The target is acylphosphatase, a small enzyme that hydrolyzes acyl phosphates. The site of interest takes in the beginning of a helix and the loops around it, and the binder is a nanobody of 116 residues.

Target sequence: MCRAHVTVRGRVQGVAFRYFTKEKANSLGVKGWVRNLPDGRVECELEGRVDAVKSLIDFLREGPRLAKVTGLDVEWLEYSGRYNDFRIVF

Starting nanobody: EVQLVESGGGLVQAGGSLRLFCAASGFTLNYDAMAWLRQAPGKRREWVALIVIAGETAYADSVKDRFTISRDNAKNTVSLQMNSLKPEDTAIYFCARLRDDLIILWGQGTQVTVSS

A model of the two together, with the target as the first chain:
Amino acid sequence: MCRAHVTVRGRVQGVAFRYFTKEKANSLGVKGWVRNLPDGRVECELEGRVDAVKSLIDFLREGPRLAKVTGLDVEWLEYSGRYNDFRIVF
Amino acid sequence: EVQLVESGGGLVQAGGSLRLFCAASGFTLNYDAMAWLRQAPGKRREWVALIVIAGETAYADSVKDRFTISRDNAKNTVSLQMNSLKPEDTAIYFCARLRDDLIILWGQGTQVTVSS
Repeated sequence: MCRAHVTVRGRVQGVAFRYFTKEKANSLGVKGWVRNLPDGRVECELEGRVDAVKSLIDFLREGPRLAKVTGLDVEWLEYSGRYNDFRIVF
Repeated sequence: EVQLVESGGGLVQAGGSLRLFCAASGFTLNYDAMAWLRQAPGKRREWVALIVIAGETAYADSVKDRFTISRDNAKNTVSLQMNSLKPEDTAIYFCARLRDDLIILWGQGTQVTVSS
């Protein structure tokens, strides 16, 4: 079990990025949240099995079809156990 | 009153074509992203096609180059042209309204059955 804080740069808003992130997280059993930042980035926190969190990060690096991801930053954190689902937050 | 109503489903032979329509009432659909999803028996609902506010479109790999999503703002409708249909395209097809990347409204769905 692990936790990651991730920021995604590029053309990542207005392209259903958060929708596809939530769908992928649910399919992998990853908990946490995703949101749009005012500066155009997408920010998320991912918590779950290490292989599942890494798989979701790989998905985010590629991005959904309309997105153009130009960069991605990962900060690994201690597992918190605080999340019971994956949500889009505002 | 705020609703999405799908139509145009039916039975079609493999290799055939079908056009689905989604009529929006109670809101103007050109300010939202719209999508088609489908659910086959015993399977999870899966995304099929998306049109974002700016008009760009995206498709699931399984339907790319066979399906086309279109939006007609004057008629307040979204459509899905489905060509070269396969038996695995058999499903209930749903129109969905997205706001802030959340589905906020679903239609009732229309059945598409593709026979071999």

Numbering runs sequentially along each chain rather than by an antibody convention. All structures and binding effects here are inferred by computation, not observed in experiments.

The target's helix presents Phe17, Arg18, Tyr19, Phe20 and Lys22, while its loops supply Arg11, Gly14, Val15, Ala16, Arg65, Leu66, Ile88 and Phe90. The nanobody's CDR3 lies against the start of the helix and reaches Ile88 and Phe90. Its CDR2 and nearby framework meet Phe20, Leu66, Arg11 and Arg65. Each round edits the best design so far, called the parent sequence, and is judged against it.

Round 1 makes A54G/A58L/L98F. In the binder, Ala54 has no lasting target contact, Ala58 rests on the target's Leu66, and Leu98 rests on its Tyr19. Binding-wise, the variant is predicted to be impaired, and the parent sequence stays. Gly54 remains out of contact, Leu58 reaches Phe20 and Arg65 as well as Leu66, and Phe98 keeps Tyr19, but the binder's Ile103 loses that ring. The larger phenylalanine may crowd its neighbor out, though no single edit can be blamed.

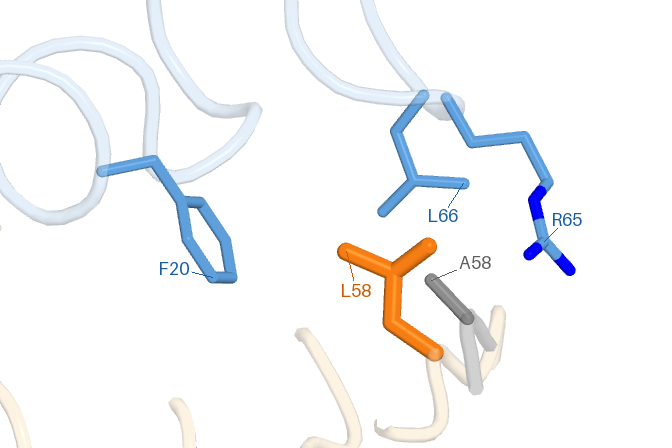
A58L beside the target's Phe20, Arg65 and Leu66, with the old side chain gray, the new one orange and target residues blue. These views use one predicted model apiece and draw its polar contacts as dashes; the text follows the consensus of the predictions, so the two can differ.

Round 2 makes D100T in CDR3, where the aspartate lies against the target's Phe90. Following this edit, the binder is expected to bind far less tightly, so it is dropped. No reliable bound arrangement emerges. The Phe90 contact alone hardly explains this; the aspartate's charge may complement the nearby target Arg18, or its side chain may shape the loop.

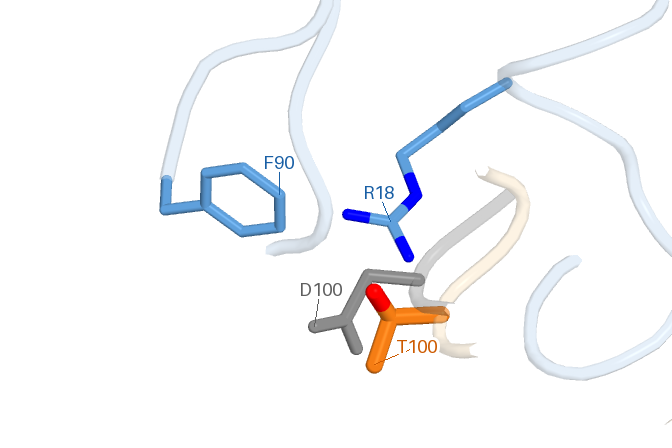
D100T with the target's Arg18 and Phe90.

Round 3 makes L102Q, replacing a leucine that touches the target's Ile88 and Phe90. With this edit, the modelled complex stays about as strong as before, and leucine is retained. Gln102 touches both residues too. Its methylene groups can probably do the packing while its amide stays solvated.

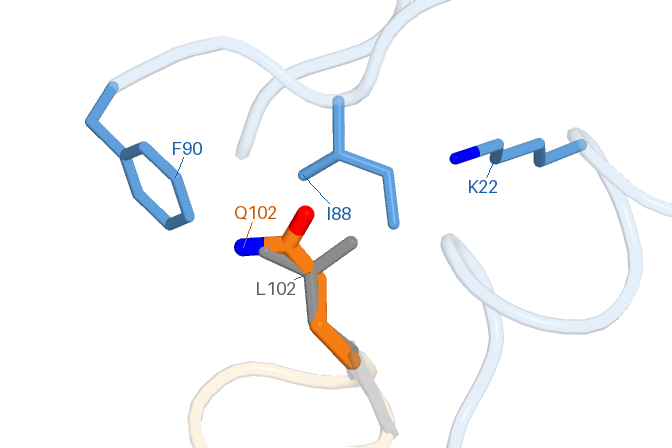
L102Q with the target's Lys22, Ile88 and Phe90.

Round 4 makes Y59D in CDR2, where the tyrosine only grazes the target's Arg65. Predicted binding is improved, and the variant becomes the parent sequence. Asp59 hydrogen-bonds to Arg65 through its backbone, and the binder's Ala58 now touches that arginine as well. A small acidic residue probably lets this strand approach the positive side chain more closely.

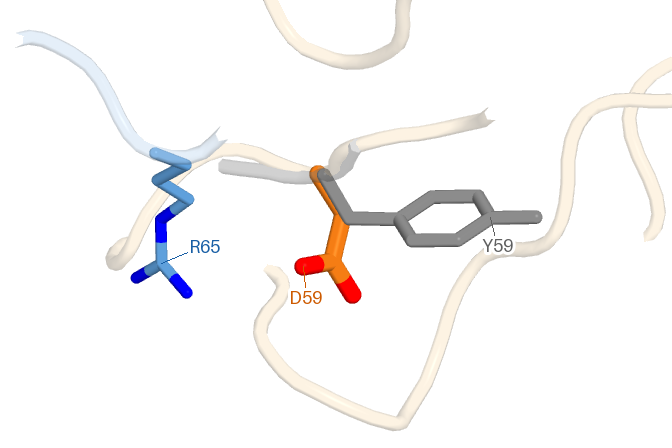
Y59D with the target's Arg65.

Round 5 makes A58T, at an alanine now contacting the target's Arg65 and Leu66. Following A58T, the binder is expected to hold the target more tightly, and the edit is carried forward. Thr58 trades Arg65 for Phe20 and keeps Leu66. Elsewhere, the binder's Leu50 gains the target's Ala16, and its Asp101 adds a hydrogen bond to the Tyr19 backbone. The gain may reflect a small resettling of the interface more than threonine's own contacts.

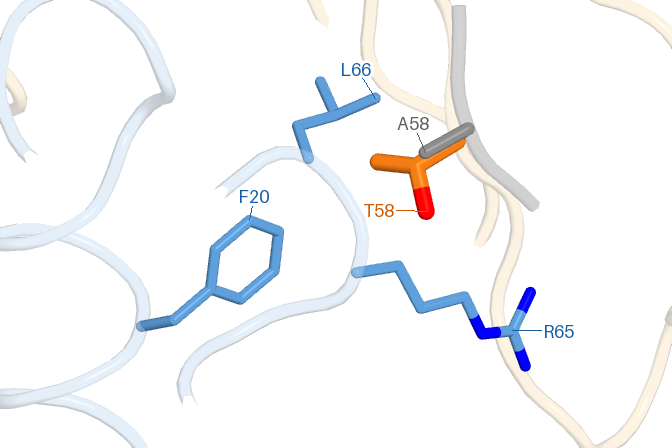
A58T with the target's Phe20, Arg65 and Leu66.

Round 6 makes I103L in CDR3, where the isoleucine lies on the target's Tyr19. The computed complex is essentially as stable as before, and the parent sequence stands. Leu103 meets the same ring, which seems indifferent to where the hydrocarbon chain branches.

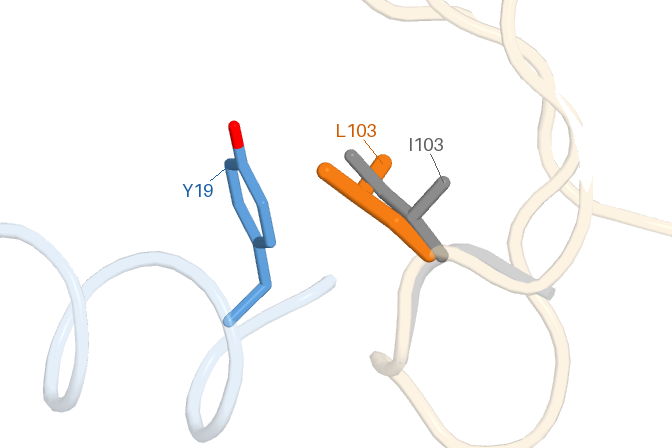
I103L with the target's Tyr19.

Round 7 makes L29V/L98M/I103L. The binder's Leu29, in CDR1, has no persistent target contact, while Leu98 and Ile103 both touch the target's Tyr19. Binding-wise, this variant is predicted to be improved, and all three edits enter the parent sequence. Val29 stays off the target, Met98 and Leu103 keep Tyr19, and Asp101 gives up its bond to the Tyr19 backbone. The contacts do not explain the gain. Flexible methionine may fit the ring better, but since only I103L has been tried alone, to little effect, credit could lie with either other edit or with the combination.

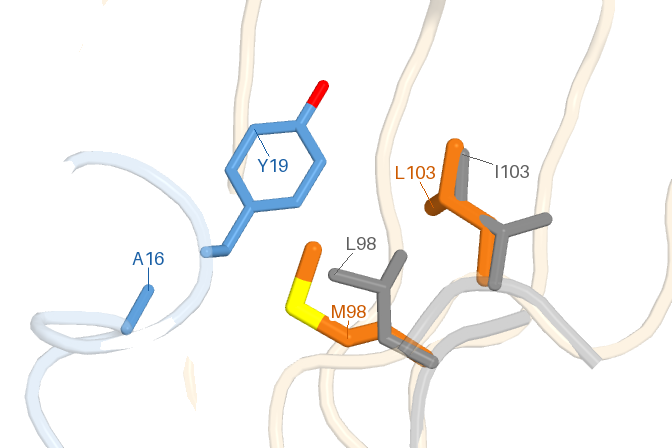
L98M and I103L with the target's Ala16 and Tyr19.

Round 8 makes M98I/D100N/L103V. The binder's Met98 and Leu103 lie on the target's Tyr19, and Asp100 on its Phe90. After these edits, predicted binding is much weaker, and none is kept. The model finds no convincing placement for the binder. Asparagine keeps aspartate's shape without its charge, so the result agrees with round 2, although the two beta-branched replacements could also disturb the packing on Tyr19.

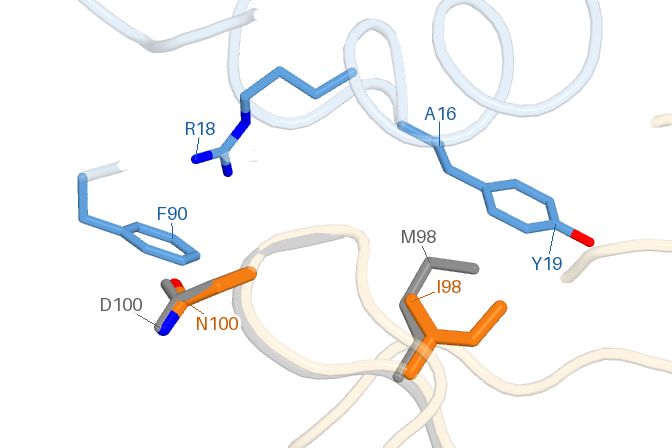
D100N and M98I with the target's Ala16, Arg18, Tyr19 and Phe90.

Round 9 makes D101Y. The binder's Asp101 touches the target's Ala16, Arg18 and Tyr19, hydrogen-bonds to the backbone of Phe17 and Arg18, and forms a salt bridge with Arg18. Owing to D101Y, the modelled complex weakens sharply, and the aspartate stays. The variant has no dependable binding mode. The first turn of a helix exposes backbone NH groups that suit a compact anion, and a bulky, neutral tyrosine presumably cannot satisfy them or pair with the arginine.

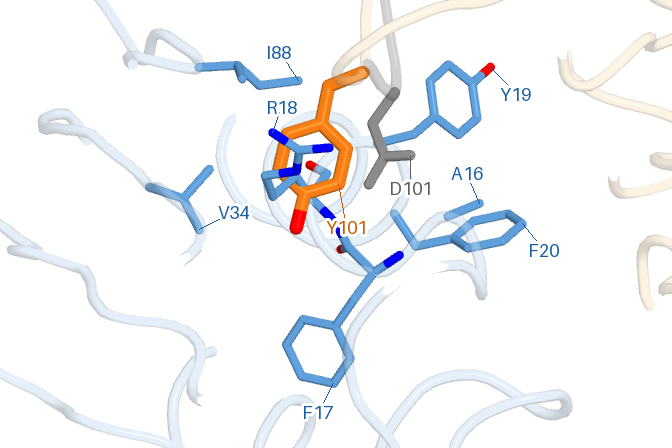
D101Y overlaid on the parent's bound structure, with target residues including Ala16, Phe17, Arg18 and Tyr19.

Round 10 makes L50K/D100G/L103V. The binder's Leu50 contacts the target's Ala16, Asp100 its Phe90, and Leu103 its Tyr19. Predicted binding is severely impaired, so the parent sequence is unchanged. No trustworthy complex is obtained. Losing Asp100 could be enough, judging from round 2, but lysine also brings a charge into nonpolar surroundings, and valine shortens the reach toward Tyr19.

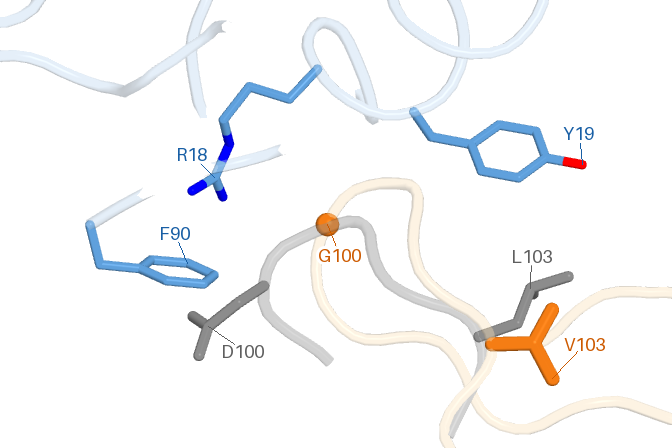
D100G and L103V overlaid on the parent's bound structure, with the target's Arg18, Tyr19 and Phe90.

Round 11 makes T58W/D101G/L102N. The binder's Thr58 now rests on the target's Leu66 alone, Asp101 holds the start of the helix, and Leu102 lies on Ile88 and Phe90. With these edits, the binder is expected to bind far more weakly, and they are discarded. Its position on the target is left uncertain. Glycine removes the carboxylate that engages Arg18 and the helix backbone, a likely cause, though tryptophan's bulk and asparagine's shorter, polar side chain may contribute.

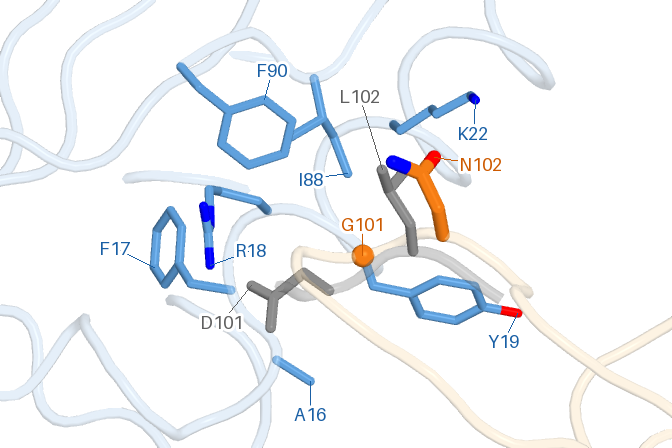
D101G and L102N overlaid on the parent's bound structure, with target residues including Phe17, Arg18, Ile88 and Phe90.

Round 12 makes T58N/L102A/L103Y, at binder residues that touch, respectively, the target's Leu66, its Ile88 and Phe90, and its Tyr19. Owing to these edits, the computed complex weakens, and the parent sequence holds. Asn58 keeps Leu66, Tyr103 both packs against and hydrogen-bonds to Tyr19, and the binder's Leu50 picks up Phe20. Ala102, however, loses steady contact with the target. Since glutamine is tolerated there, lost reach is a plausible cause, though it is not tested separately.

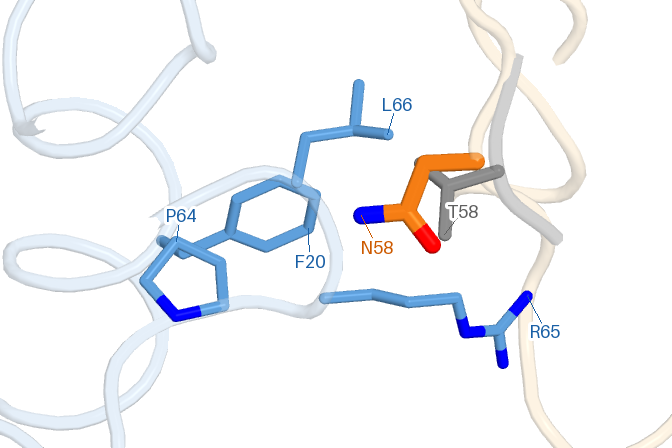
T58N with the target's Phe20, Pro64, Arg65 and Leu66.

Round 13 makes V52Y/E56I/D59E in CDR2. The binder's Val52 touches the target's Val15 and Leu66, and Glu56 touches Leu66 while forming a salt bridge with Arg11. Asp59 by now has a salt bridge to Arg65 alongside its backbone hydrogen bond. Binding-wise, the variant is predicted to be greatly impaired and is set aside. No well-defined complex results. Tyrosine may overfill valine's space, isoleucine cannot pair with Arg11, and glutamate shifts the charge facing Arg65; their shares cannot be separated.

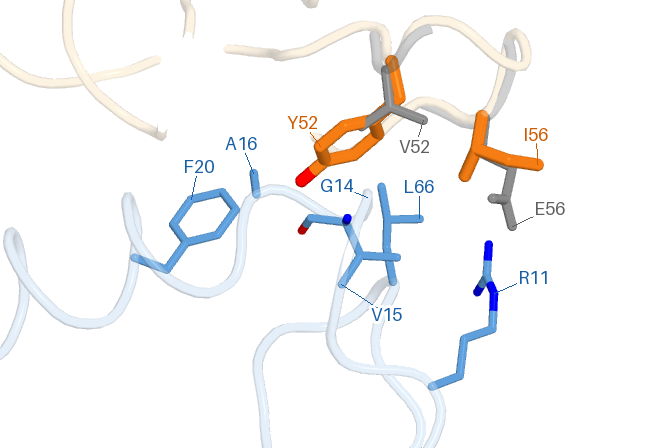
V52Y and E56I overlaid on the parent's bound structure, with target residues including Arg11, Val15 and Leu66.

Round 14 makes L103F, where the leucine sits against the target's Tyr19. Following L103F, the binder is expected to bind about as tightly as the parent sequence, which is retained. Phe103 keeps the contact, and the binder's Leu50 also touches Phe20. This position seems to accept several hydrophobic shapes without rewarding a ring.

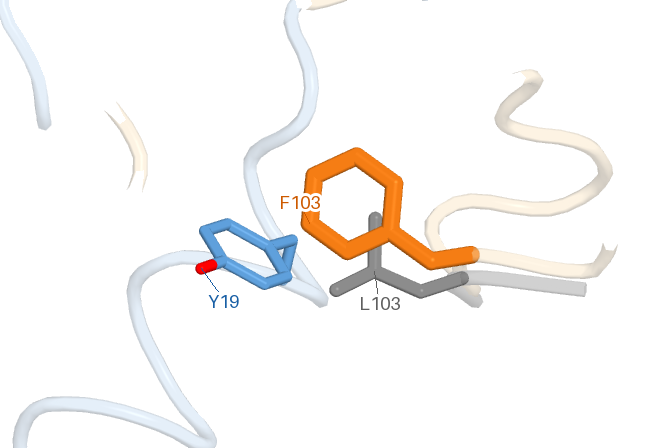
L103F with the target's Tyr19.

Round 15 makes D101R/L102F/L103V. The binder's Asp101 engages the target's Arg18 and helix backbone, Leu102 covers Ile88 and Phe90, and Leu103 meets Tyr19. With these edits, the modelled complex weakens drastically, and they go no further. No credible docking is found. Arginine would put positive charge beside Arg18 and the helix NH groups, which probably repel it, although the other two edits may add to the loss.

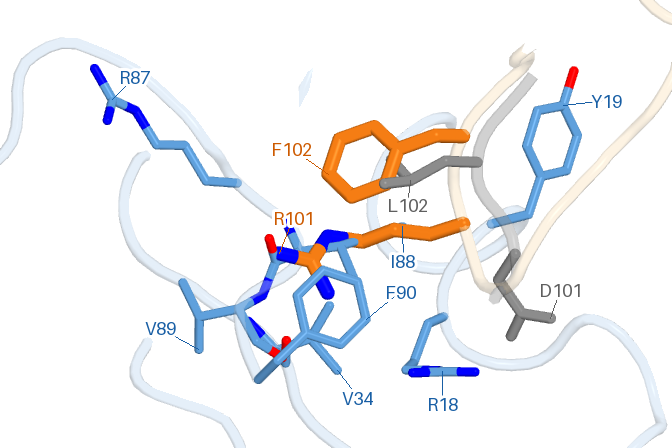
D101R and L102F overlaid on the parent's bound structure, with target residues including Arg18, Tyr19, Ile88 and Phe90.

Round 16 makes T58A, restoring the original residue where threonine touches the target's Leu66. Predicted binding is about unchanged, and threonine stays. Ala58 contacts Arg65 and Leu66, and the binder's Leu50 touches Phe20. Threonine's advantage in round 5 does not reappear, so it may be modest or depend on the surrounding sequence.

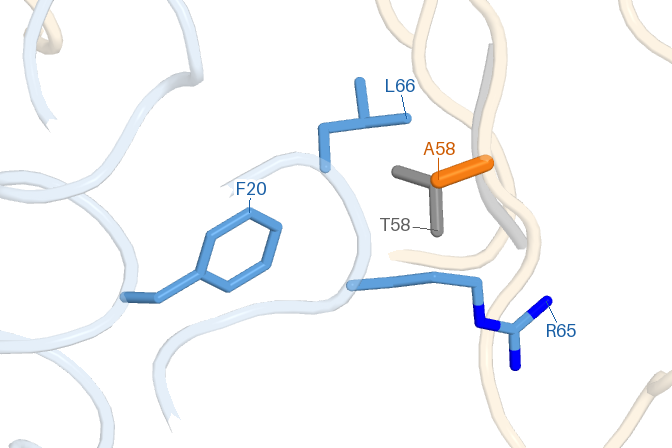
T58A with the target's Phe20, Arg65 and Leu66.

The best design is the parent sequence from round 7, carrying L29V/A58T/Y59D/L98M/I103L. It is predicted to bind far better than the starting nanobody, and its interface is modelled with confidence.

Final nanobody: EVQLVESGGGLVQAGGSLRLFCAASGFTVNYDAMAWLRQAPGKRREWVALIVIAGETTDADSVKDRFTISRDNAKNTVSLQMNSLKPEDTAIYFCARMRDDLLILWGQGTQVTVSS

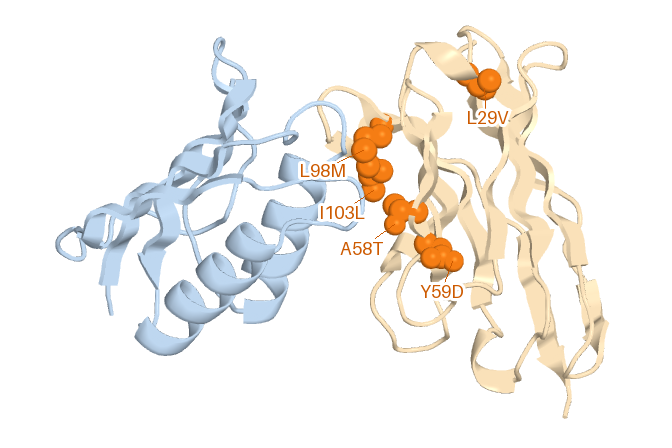
The whole final complex, with the target pale blue, the binder pale orange and side chains that differ from the start as orange spheres.

Above all, the predictions favor aspartates at binder positions 100 and 101. Asp101 meets the start of the target's helix and Arg18, while Asp100 lies by Phe90 and matters for less evident reasons. Every variant replacing either is predicted to bind far worse. The favored design also faces the other arginines with acids, Glu56 toward Arg11 and Asp59 and Asp61 toward Arg65, though only Asp59 has been tested alone.

Around these charges, the predictions favor moderate-sized nonpolar packing. The binder's Trp47, Met98 and Leu103 cover the target's Tyr19, with Trp47 also on Phe20, while Leu50 meets Ala16 and Val52 meets Val15 and Leu66. Position 58 suits a small residue, threonine or alanine, against Leu66. Position 102 appears to need the length of leucine or glutamine to reach Ile88 and Phe90, and position 103 accepts leucine, isoleucine or phenylalanine. The main thing to avoid is losing either CDR3 aspartate. On the weaker evidence of combined edits, the predictions also discourage bulk at 52 and 58, a positive charge at 50, and short side chains at 102 and 103.